The target is a DUF4154 domain-containing protein from Oxalobacteraceae. Its site combines helices bearing aromatic and aliphatic side chains, arginine-bearing strands and the C-terminal tail.

Target sequence: MAGLSRFALRRRAVRSLALPALLAMLAWSGAAAAQPSVENQVKAAYLFKFAGFVEWPEGSFTRTDSPLQIGVAGNDALADQLEQMVAGRTVAGHAISVRKLRRGDALHGVHILFIGAGERSSVIDMLAAARGQSVLTVSDADDSIALGCMIAFVVAQDRLRFDVALGQVNSSRLRISARMLAAANRVQGAT

Starting binder, a nanobody: QVQLVETGGGLVQPGGSLRLSCTASGFTVRDYNMNWVRQAPGKGLEWLSLILAGTDDTSYADSVKGRFTISRDNAKNTLYLQMNSLQPDDTAVYFCARYEEGDLLDEDDDKGHWGQGTQVTVSS

Predicted starting complex, target first:
């Protein structure tokens, strides 16, 4: 008895096919090229993956479940995309926390520091603040490796890639896995 | 099908030399960054050397700098690792690897192309 009423409802819905199909086609025509958004998505994906391929020295986490903190300076859009990407995810039992940082902010509890391109003095100051701490420094600023950054995002052959300053990493008590080094565009400091 | 086959391992005395070869099929080694890595008994993977696509610029881990030399022969589609002044701590399985710069972002952590490895044993 109840099955006949369900079939009648489906036949009424089928009679309206032309209008819904036309509206669906119009909704698809608005796809935009999001090249700057795609670049930040790739940077966010790398920052998340680096958390799984880097070992911090003992004592870098207060508890075994303490958050792994990624500080982002000079690119709030990247920070927002990274926060959305890592929500509900863990690396080695650590939830990931994203902090928006400014020049002069304290770096206590930060495990990864991303420094966006900007004034050279701001990049220099933030790298100096990280020096001597067990913080993986990452930047997309020009000449960031020469300024003392450990990881530099570069664009080569229309792809986002990364370079590693292995000498800087080795002096920092951080360890970068062989798999991450093998995926680098360049590794500097071992000739 | 992409394949990498390592050869040239064996038993050698301390201070000795070996040359490892990595023959590639399914791609041209000149067009890719190529790596040597090793795994000693009971240890994790250790990155050793990188040769860049196109330019042939090279990089080395501090543990092998000055003793090991990466090179390639494009006519033979073959990557080499010349190992000199070998020490017992160089005992490991040696692998060649091809990584593209985006391979780290794959959800499958086994992405990348590796050979089966060749055993090097340095023993007095």
């Amino acid at each position: 008895m109840a099955g006949l009423s369900r079939f009648a409802l489906r036949r009424r819905a089928v009679r309206s096919l032309a209008l819904p199909a036309l509206l669906a086609m119009l909704a698809w025509s608005g796809a935009a090229a999001a090249q700057p958004s795609v670049e930040n998505q790739v940077k966010a994906a790398y920052l998340f993956k680096f958390a799984g391929f880097v070992e911090w020295p003992e004592g870098s986490f207060t508890r075994t479940d303490s958050p792994l903190q990624i500080g982002v300076a000079g690119n709030d859009a990247l920070a927002d995309q990274l926060e959305q990407m890592v929500a509900g995810r863990t690396v080695a039992g650590h939830a990931i926390s994203v902090r928006k940082l400014r020049r002069g902010d304290a770096l206590h509890g930060v495990h990864i520091l991303f420094i966006g391109a900007g004034e050279r003095s701001s990049v220099i100051d933030m790298l100096a603040a990280a020096r001597g701490q067990s913080v993986l420094t990452v930047s997309d600023a020009d000449d960031s490796i020469a300024l003392g950054c450990m990881i530099a995002f570069v664009v080569a052959q229309d792809r986002l890639r990364f370079d590693v300053a292995l000498g800087q990493v080795n002096s920092s008590r951080l360890r970068i896995s062989a798999r991450m080094l093998a995926a680098a565009n360049r590794v500097q400091g071992a000739t | 099908q992409v394949q990498l086959v390592e050869t040239g391992g064996g038993l050698v005395q301390p201070g000795g030399s070996l040359r490892l070869s990595c023959t590639a099929s399914g791609f041209t080694v000149r067009d890719y960054n190529m790596n040597w890595v090793r795994q000693a008994p009971g240890k994790g993977l250790e990155w050793l050397s990188l040769i860049l696509a196109g330019t042939d610029d090279t990089s080395y881990a501090d543990s092998v700098k000055g003793r090991f030399t990466i090179s390639r022969d494009n006519a033979k589609n073959t990557l080499y690792l010349q190992m000199n002044s070998l020490q017992p701590d160089d005992t490991a399985v040696y692998f060649c690897a091809r990584y593209e710069e985006g391979d780290l972002l794959d959800e499958d952590d086994d992405k990348g192309h590796w050979g089966q490895g060749t055993q090097v044993t340095v023993s007095s």

Numbering runs sequentially along each chain, without an antibody scheme. Nothing here is measured in an assay; structures and effects on binding alike are computed.

## Round 1

In CDR3, binder Leu104 lies against target Tyr46, Phe50, Phe53, Phe162, Met180 and Ala183, while binder Asp106's backbone hydrogen-bonds to target Lys49. I'm curious: does p.Leu104Phe/p.Asp106Ser leave the target bound more firmly?

Yes, far more firmly in the prediction, making this the running best. Phe104 keeps those neighbours and adds packing and a backbone hydrogen bond with target Lys49; Ser106 retains its bond as the pose shifts. A ring plausibly fills this aromatic pocket better, though either change could contribute.

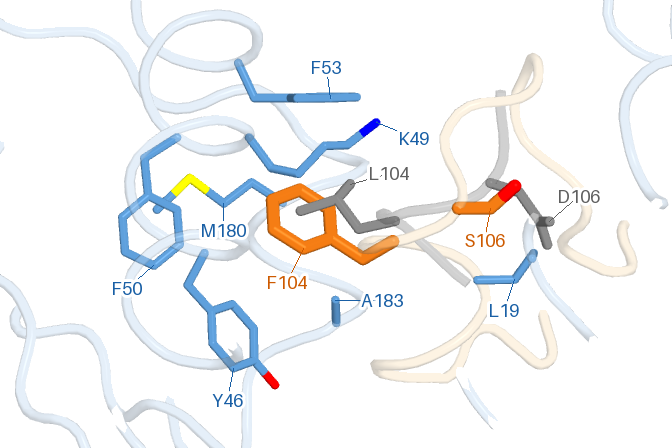
Close-up of p.Leu104Phe/p.Asp106Ser, old binder overlaid on the new pose, with old side chains gray, new ones orange and target residues, including Tyr46, Lys49 and Phe53, blue. These views use one predicted model apiece and draw its polar contacts as dashes; a bond that most other predictions lack is treated as absent in the text.

## Round 2

Binder Ser106 bonds through its backbone to target Lys49, and binder Glu107 salt-bridges target Arg89. Is p.Ser106Asp/p.Glu107Asp predicted to strengthen or weaken binding?

It is predicted to weaken it greatly. The backbone bond survives, but the pose shifts and Asp107 only grazes target Lys49. Aspartate may be too short to reach the arginine, though its effect is not isolated.

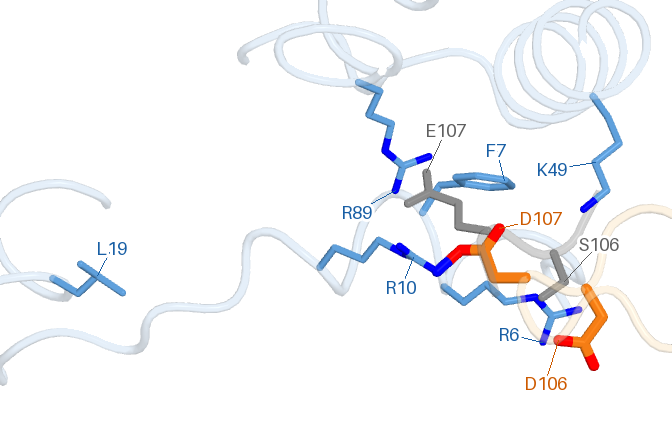
p.Ser106Asp/p.Glu107Asp with target Lys49 and Arg89.

## Round 3

Binder Ser59 hydrogen-bonds to target Val187's backbone; binder Tyr99 rests on target Arg179, Ala182 and Ala183. How does p.Ser59Trp/p.Tyr99Asp affect the thermodynamic favourability of binding?

Predicted favourability drops sharply, and no reliable pose emerges. Tryptophan may crowd the strand, or aspartate may forfeit the ring's packing.

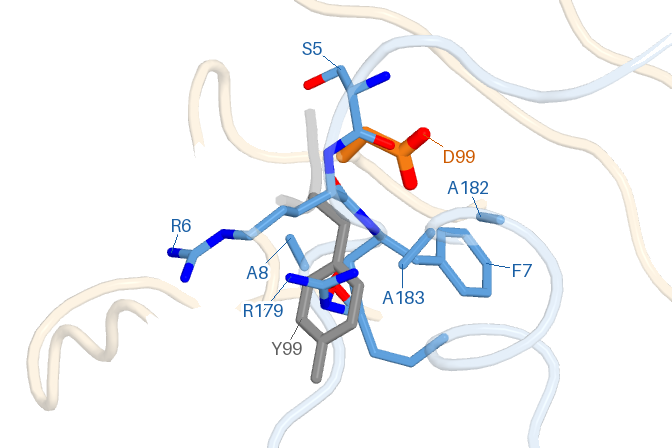
p.Tyr99Asp with target Arg179, Ala182 and Ala183.

## Round 4

Binder Asn35 touches target Ala182 and hydrogen-bonds to its backbone; binder Asp108 has no lasting partner. Should we worry that p.Asn35Ile/p.Asp108Ser might wreck binding?

Yes, binding is predicted to worsen greatly, with the binder's placement uncertain. Isoleucine's side chain cannot form that hydrogen bond, a likely cost.

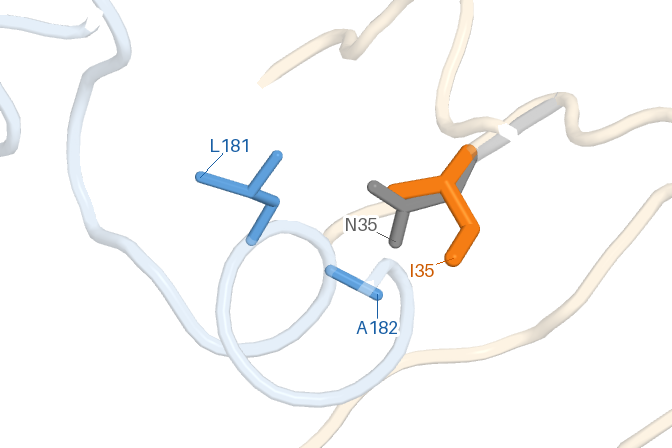
p.Asn35Ile overlaid on the earlier pose, with target Leu181 and Ala182.

## Round 5

Binder Leu52, in CDR2, contacts target Asn185 and Arg186, while binder Asp108 remains unengaged. Do you think p.Leu52Ile/p.Asp108Ile holds the target more firmly than the running best does?

No, less firmly, as modelled. Ile52 keeps only the arginine, Ile108 finds no steady partner, and binder Trp114 leaves target Arg179 as the pose shifts. Branching nearer the backbone may fit position 52 less well.

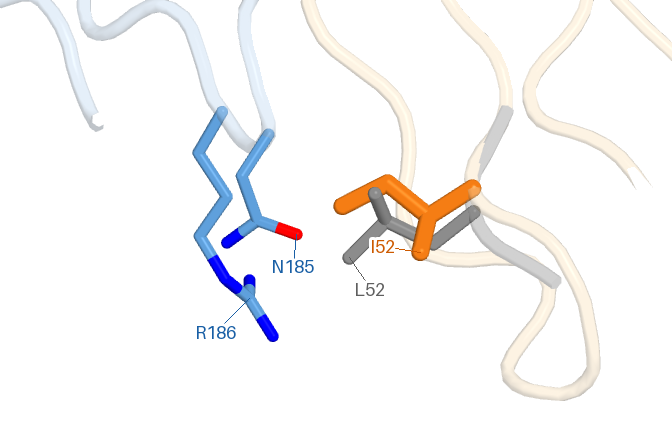
p.Leu52Ile with target Asn185 and Arg186.

## Round 6

Binder Phe104 occupies the aromatic pocket and engages target Lys49. Should p.Phe104Leu alone strengthen or weaken binding?

Predicted binding weakens greatly. Leucine stays in the pocket but loses both packing and the backbone bond with that lysine, and the pose shifts. Because binder Ser106 remains, this isolates the value of phenylalanine, probably its broader, flat surface.

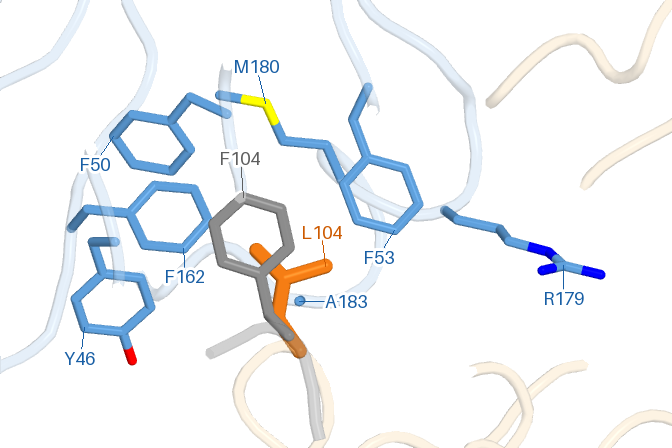
p.Phe104Leu with target Tyr46, Phe50, Phe53 and Phe162.

## Round 7

Binder Asn35 bonds to target Ala182's backbone, and binder Asp108 holds nothing steadily. What does p.Asn35Phe/p.Asp108Val do to the favourability of binding?

Computed favourability falls steeply, without a dependable pose. Both hydrophobic replacements at 35 fare alike, suggesting a need for a small polar group, although each accompanies a change at 108.

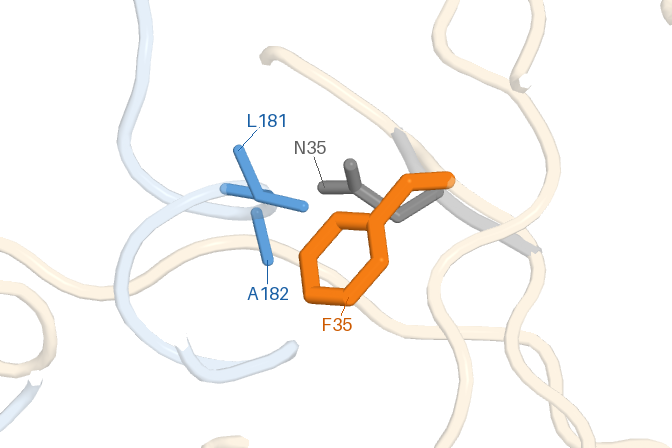
p.Asn35Phe overlaid on the earlier pose, with target Leu181 and Ala182.

## Round 8

Binder Glu100, in CDR3, merely brushes target Ala183. Is there reason to fear that p.Glu100Thr spoils binding?

No, it is predicted to enhance it, and the change joins the running best. Thr100 brushes the same alanine, while binder Asp57 stops packing against target Arg186. These contacts do not explain the gain.

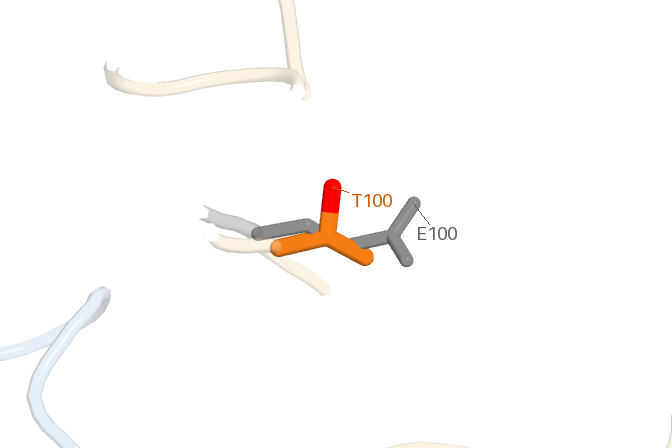
p.Glu100Thr, with no target residue near enough to draw.

## Round 9

Binder Phe104 fills the pocket, while binder Lys111 hardly reaches target Arg179. I'd welcome your view: does p.Phe104Leu/p.Lys111Phe grip the target more firmly?

No, the predicted grip is far weaker. Phe111 settles against target Phe53 and Arg179, but Leu104 loses target Lys49 and Phe50. A ring added nearby apparently cannot replace the one inside the pocket.

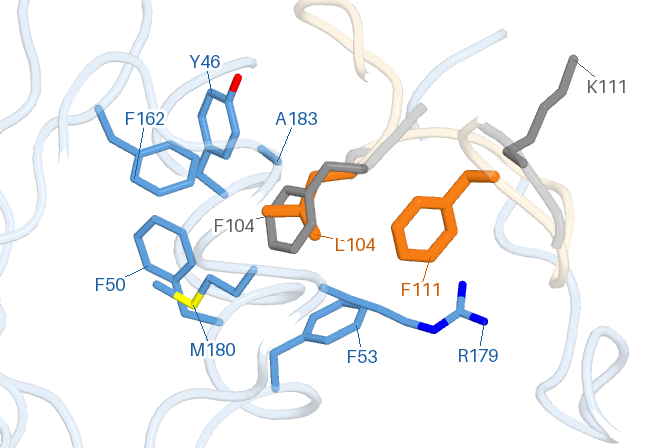
p.Phe104Leu/p.Lys111Phe with target Phe50, Phe53 and Arg179.

## Round 10

Binder Tyr99 covers target Arg179, Ala182 and Ala183, beside the pocket holding binder Phe104. Would you expect p.Tyr99Ala/p.Phe104Leu to strengthen or weaken binding?

It is predicted to weaken it substantially. In a shifted pose, Ala99 only skims the two alanines and Leu104 loses target Lys49. Leucine alone is already costly, so the tyrosine's share remains unclear.

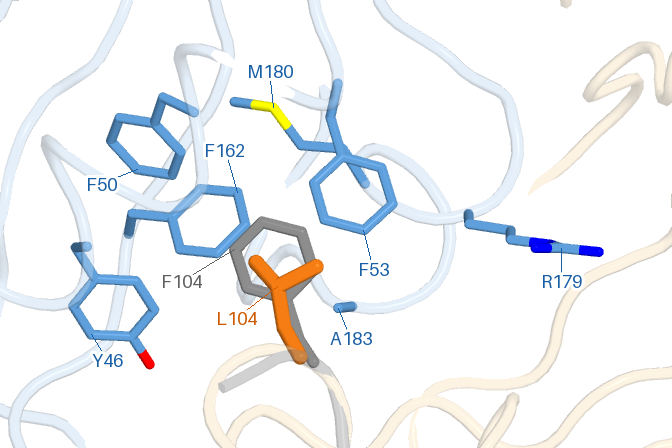
p.Phe104Leu with target Tyr46, Phe53 and Met180.

## Round 11

Neither binder Val29, in CDR1, nor Gly102, in CDR3, touches the target consistently. How is the favourability of binding affected by p.Val29Phe/p.Gly102Glu?

It goes up in the prediction, and both changes enter the running best. Glu102 salt-bridges target Arg159, which binder Glu101 now leans against, and binder Asn33 gains a hydrogen bond to target Gln157. Charge pairing is the likely reason, though Phe29, still without steady contact, could act indirectly.

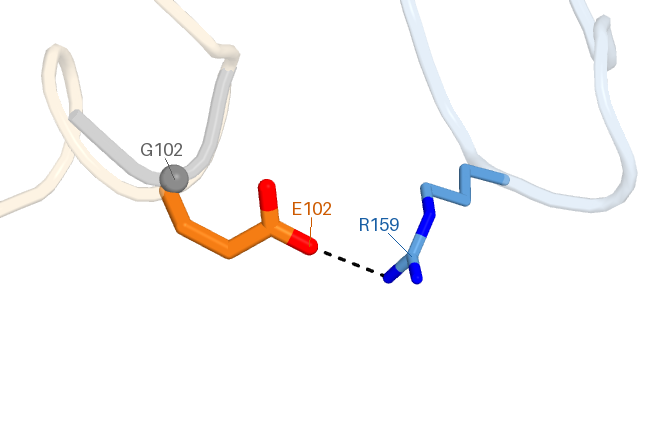
p.Gly102Glu with target Arg159.

## Round 12

Binder Phe104 spans the pocket, and its neighbour Leu105 lies on target Ala45 and Tyr46. Should we worry about p.Phe104Val/p.Leu105Trp?

Yes, predicted binding is much worse. The pose shifts and Trp105 adds target Val42, but Val104 keeps only target Tyr46 and the backbone bond to Lys49. Valine probably leaves the pocket underfilled.

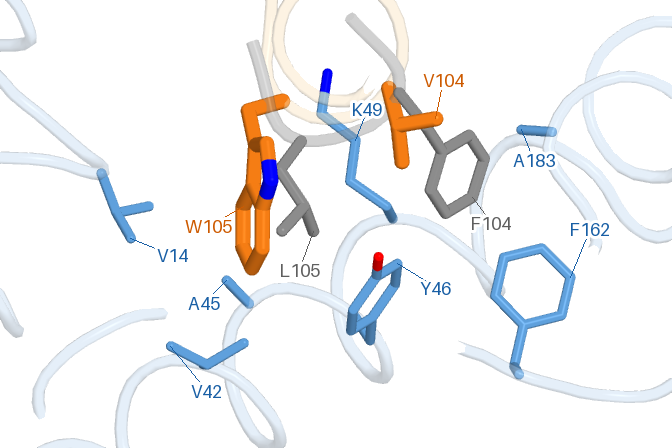
p.Phe104Val/p.Leu105Trp with target Val42, Ala45, Tyr46 and Lys49.

## Round 13

Binder Asp110 touches target Ala8 and salt-bridges Arg179, while binder Phe104 sits among the aromatic rings. I wonder, does p.Phe104Asp/p.Asp110Pro leave the target more firmly held?

No, far less firmly by prediction, with no trustworthy pose. Burying a charge among hydrophobic groups is probably expensive, and proline cannot supply the salt bridge.

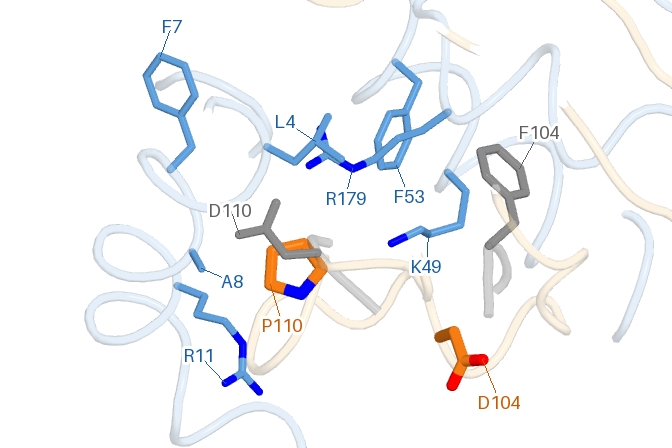
p.Phe104Asp/p.Asp110Pro overlaid on the earlier pose, with target Ala8, Phe53 and Arg179.

## Round 14

Binder Leu50 lightly touches target Ala182, Ala184 and Asn185; binder Ser106's backbone bonds to target Lys49. Is p.Leu50Tyr/p.Ser106Gly expected to strengthen or weaken binding?

It is expected to weaken it greatly. Gly106 keeps the bond and Tyr50 reaches target Arg186 and Val187, but binder Asn35 loses its hydrogen bond to target Ala182, and binder Trp47 its packing there. Tyrosine's bulk may displace the binder, or glycine may loosen CDR3.

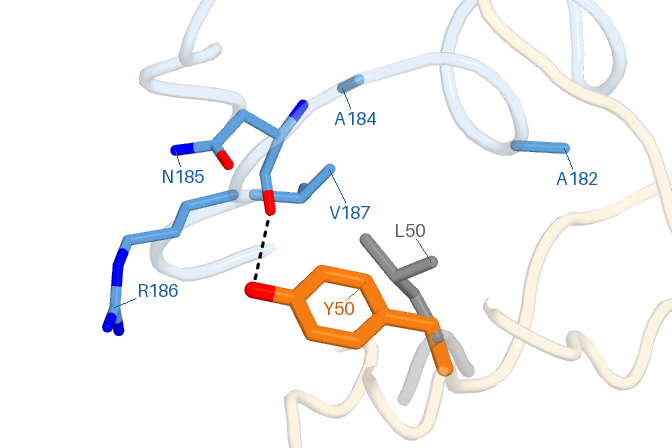
p.Leu50Tyr with target Ala182, Arg186 and Val187.

## Round 15

Binder Asn33 hydrogen-bonds to target Gln157, and binder Leu105 contacts target Ala45 and Tyr46. Where does the favourability of binding go with p.Asn33Tyr/p.Leu105Pro?

Far down, as computed, and the pose is unresolved. Proline may distort the loop beside the pocket, or tyrosine may not fit at 33.

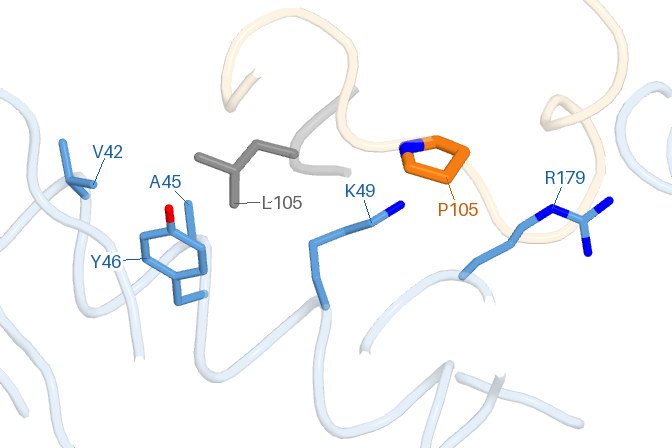
p.Leu105Pro overlaid on the earlier pose, with target Ala45 and Tyr46.

## Round 16

Binder Ser59 sits against target Val187 and bonds to its backbone. Need we fear that p.Ser59Asp wrecks binding?

No, predicted binding stays about the same, and the running best keeps serine. Asp59 preserves those contacts and salt-bridges target Arg186, as binder Asp57 now does. Losses elsewhere, including binder Asn33's bond to target Gln157, may offset this.

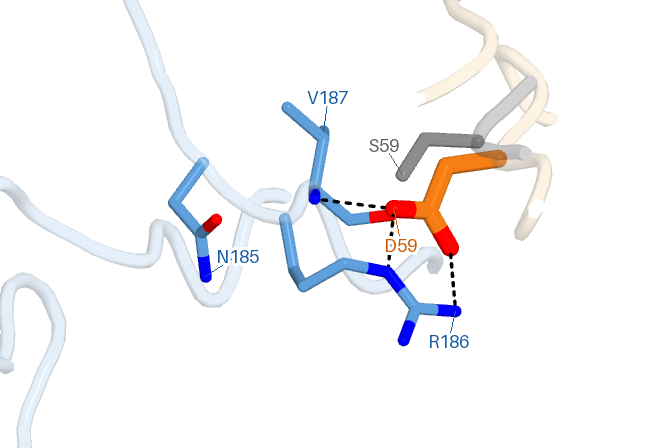
p.Ser59Asp with target Asn185, Arg186 and Val187.

## What the predictions favour

The best design carries p.Val29Phe/p.Glu100Thr/p.Gly102Glu/p.Leu104Phe/p.Asp106Ser and is predicted to bind far better than the start, with a confidently modelled interface.

Its sequence: QVQLVETGGGLVQPGGSLRLSCTASGFTFRDYNMNWVRQAPGKGLEWLSLILAGTDDTSYADSVKGRFTISRDNAKNTLYLQMNSLQPDDTAVYFCARYTEEDFLSEDDDKGHWGQGTQVTVSS

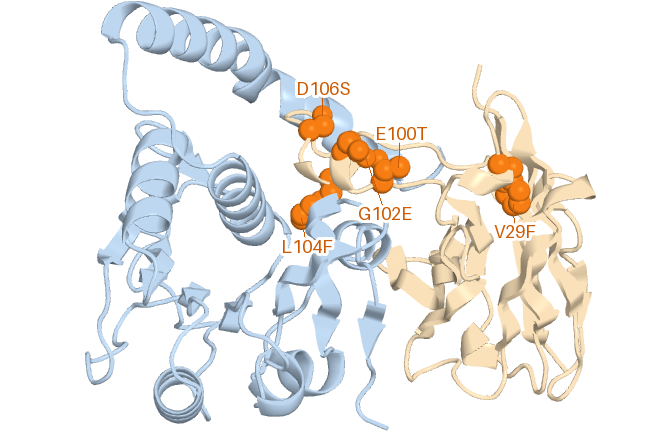
The whole final complex, target pale blue and binder pale orange, with side chains that differ from the start as orange spheres.

Above all, the predictions favour phenylalanine at binder position 104, filling the target's aromatic pocket, with leucine and serine following it. Around this anchor, acidic CDR3 side chains meet basic partners: binder Glu101 and Glu102 pair with target Arg159, and binder Glu107, Asp109 and Asp110 with target Arg89, Lys49 and Arg179, respectively. More acid is not automatically better, since threonine beats glutamate at 100 and aspartate at 59 brings no net gain.

Along the target's C-terminal stretch, the favoured design keeps small polar side chains at binder positions 35 and 59 for hydrogen bonds to the target backbone, with binder Trp47 and Tyr99 providing packing. The predictions argue most clearly against shrinking binder Phe104. More tentatively, since these changes come in pairs, they discourage charge at 104, hydrophobic residues at 35, large rings at 50 or 59, and proline at 105 or 110.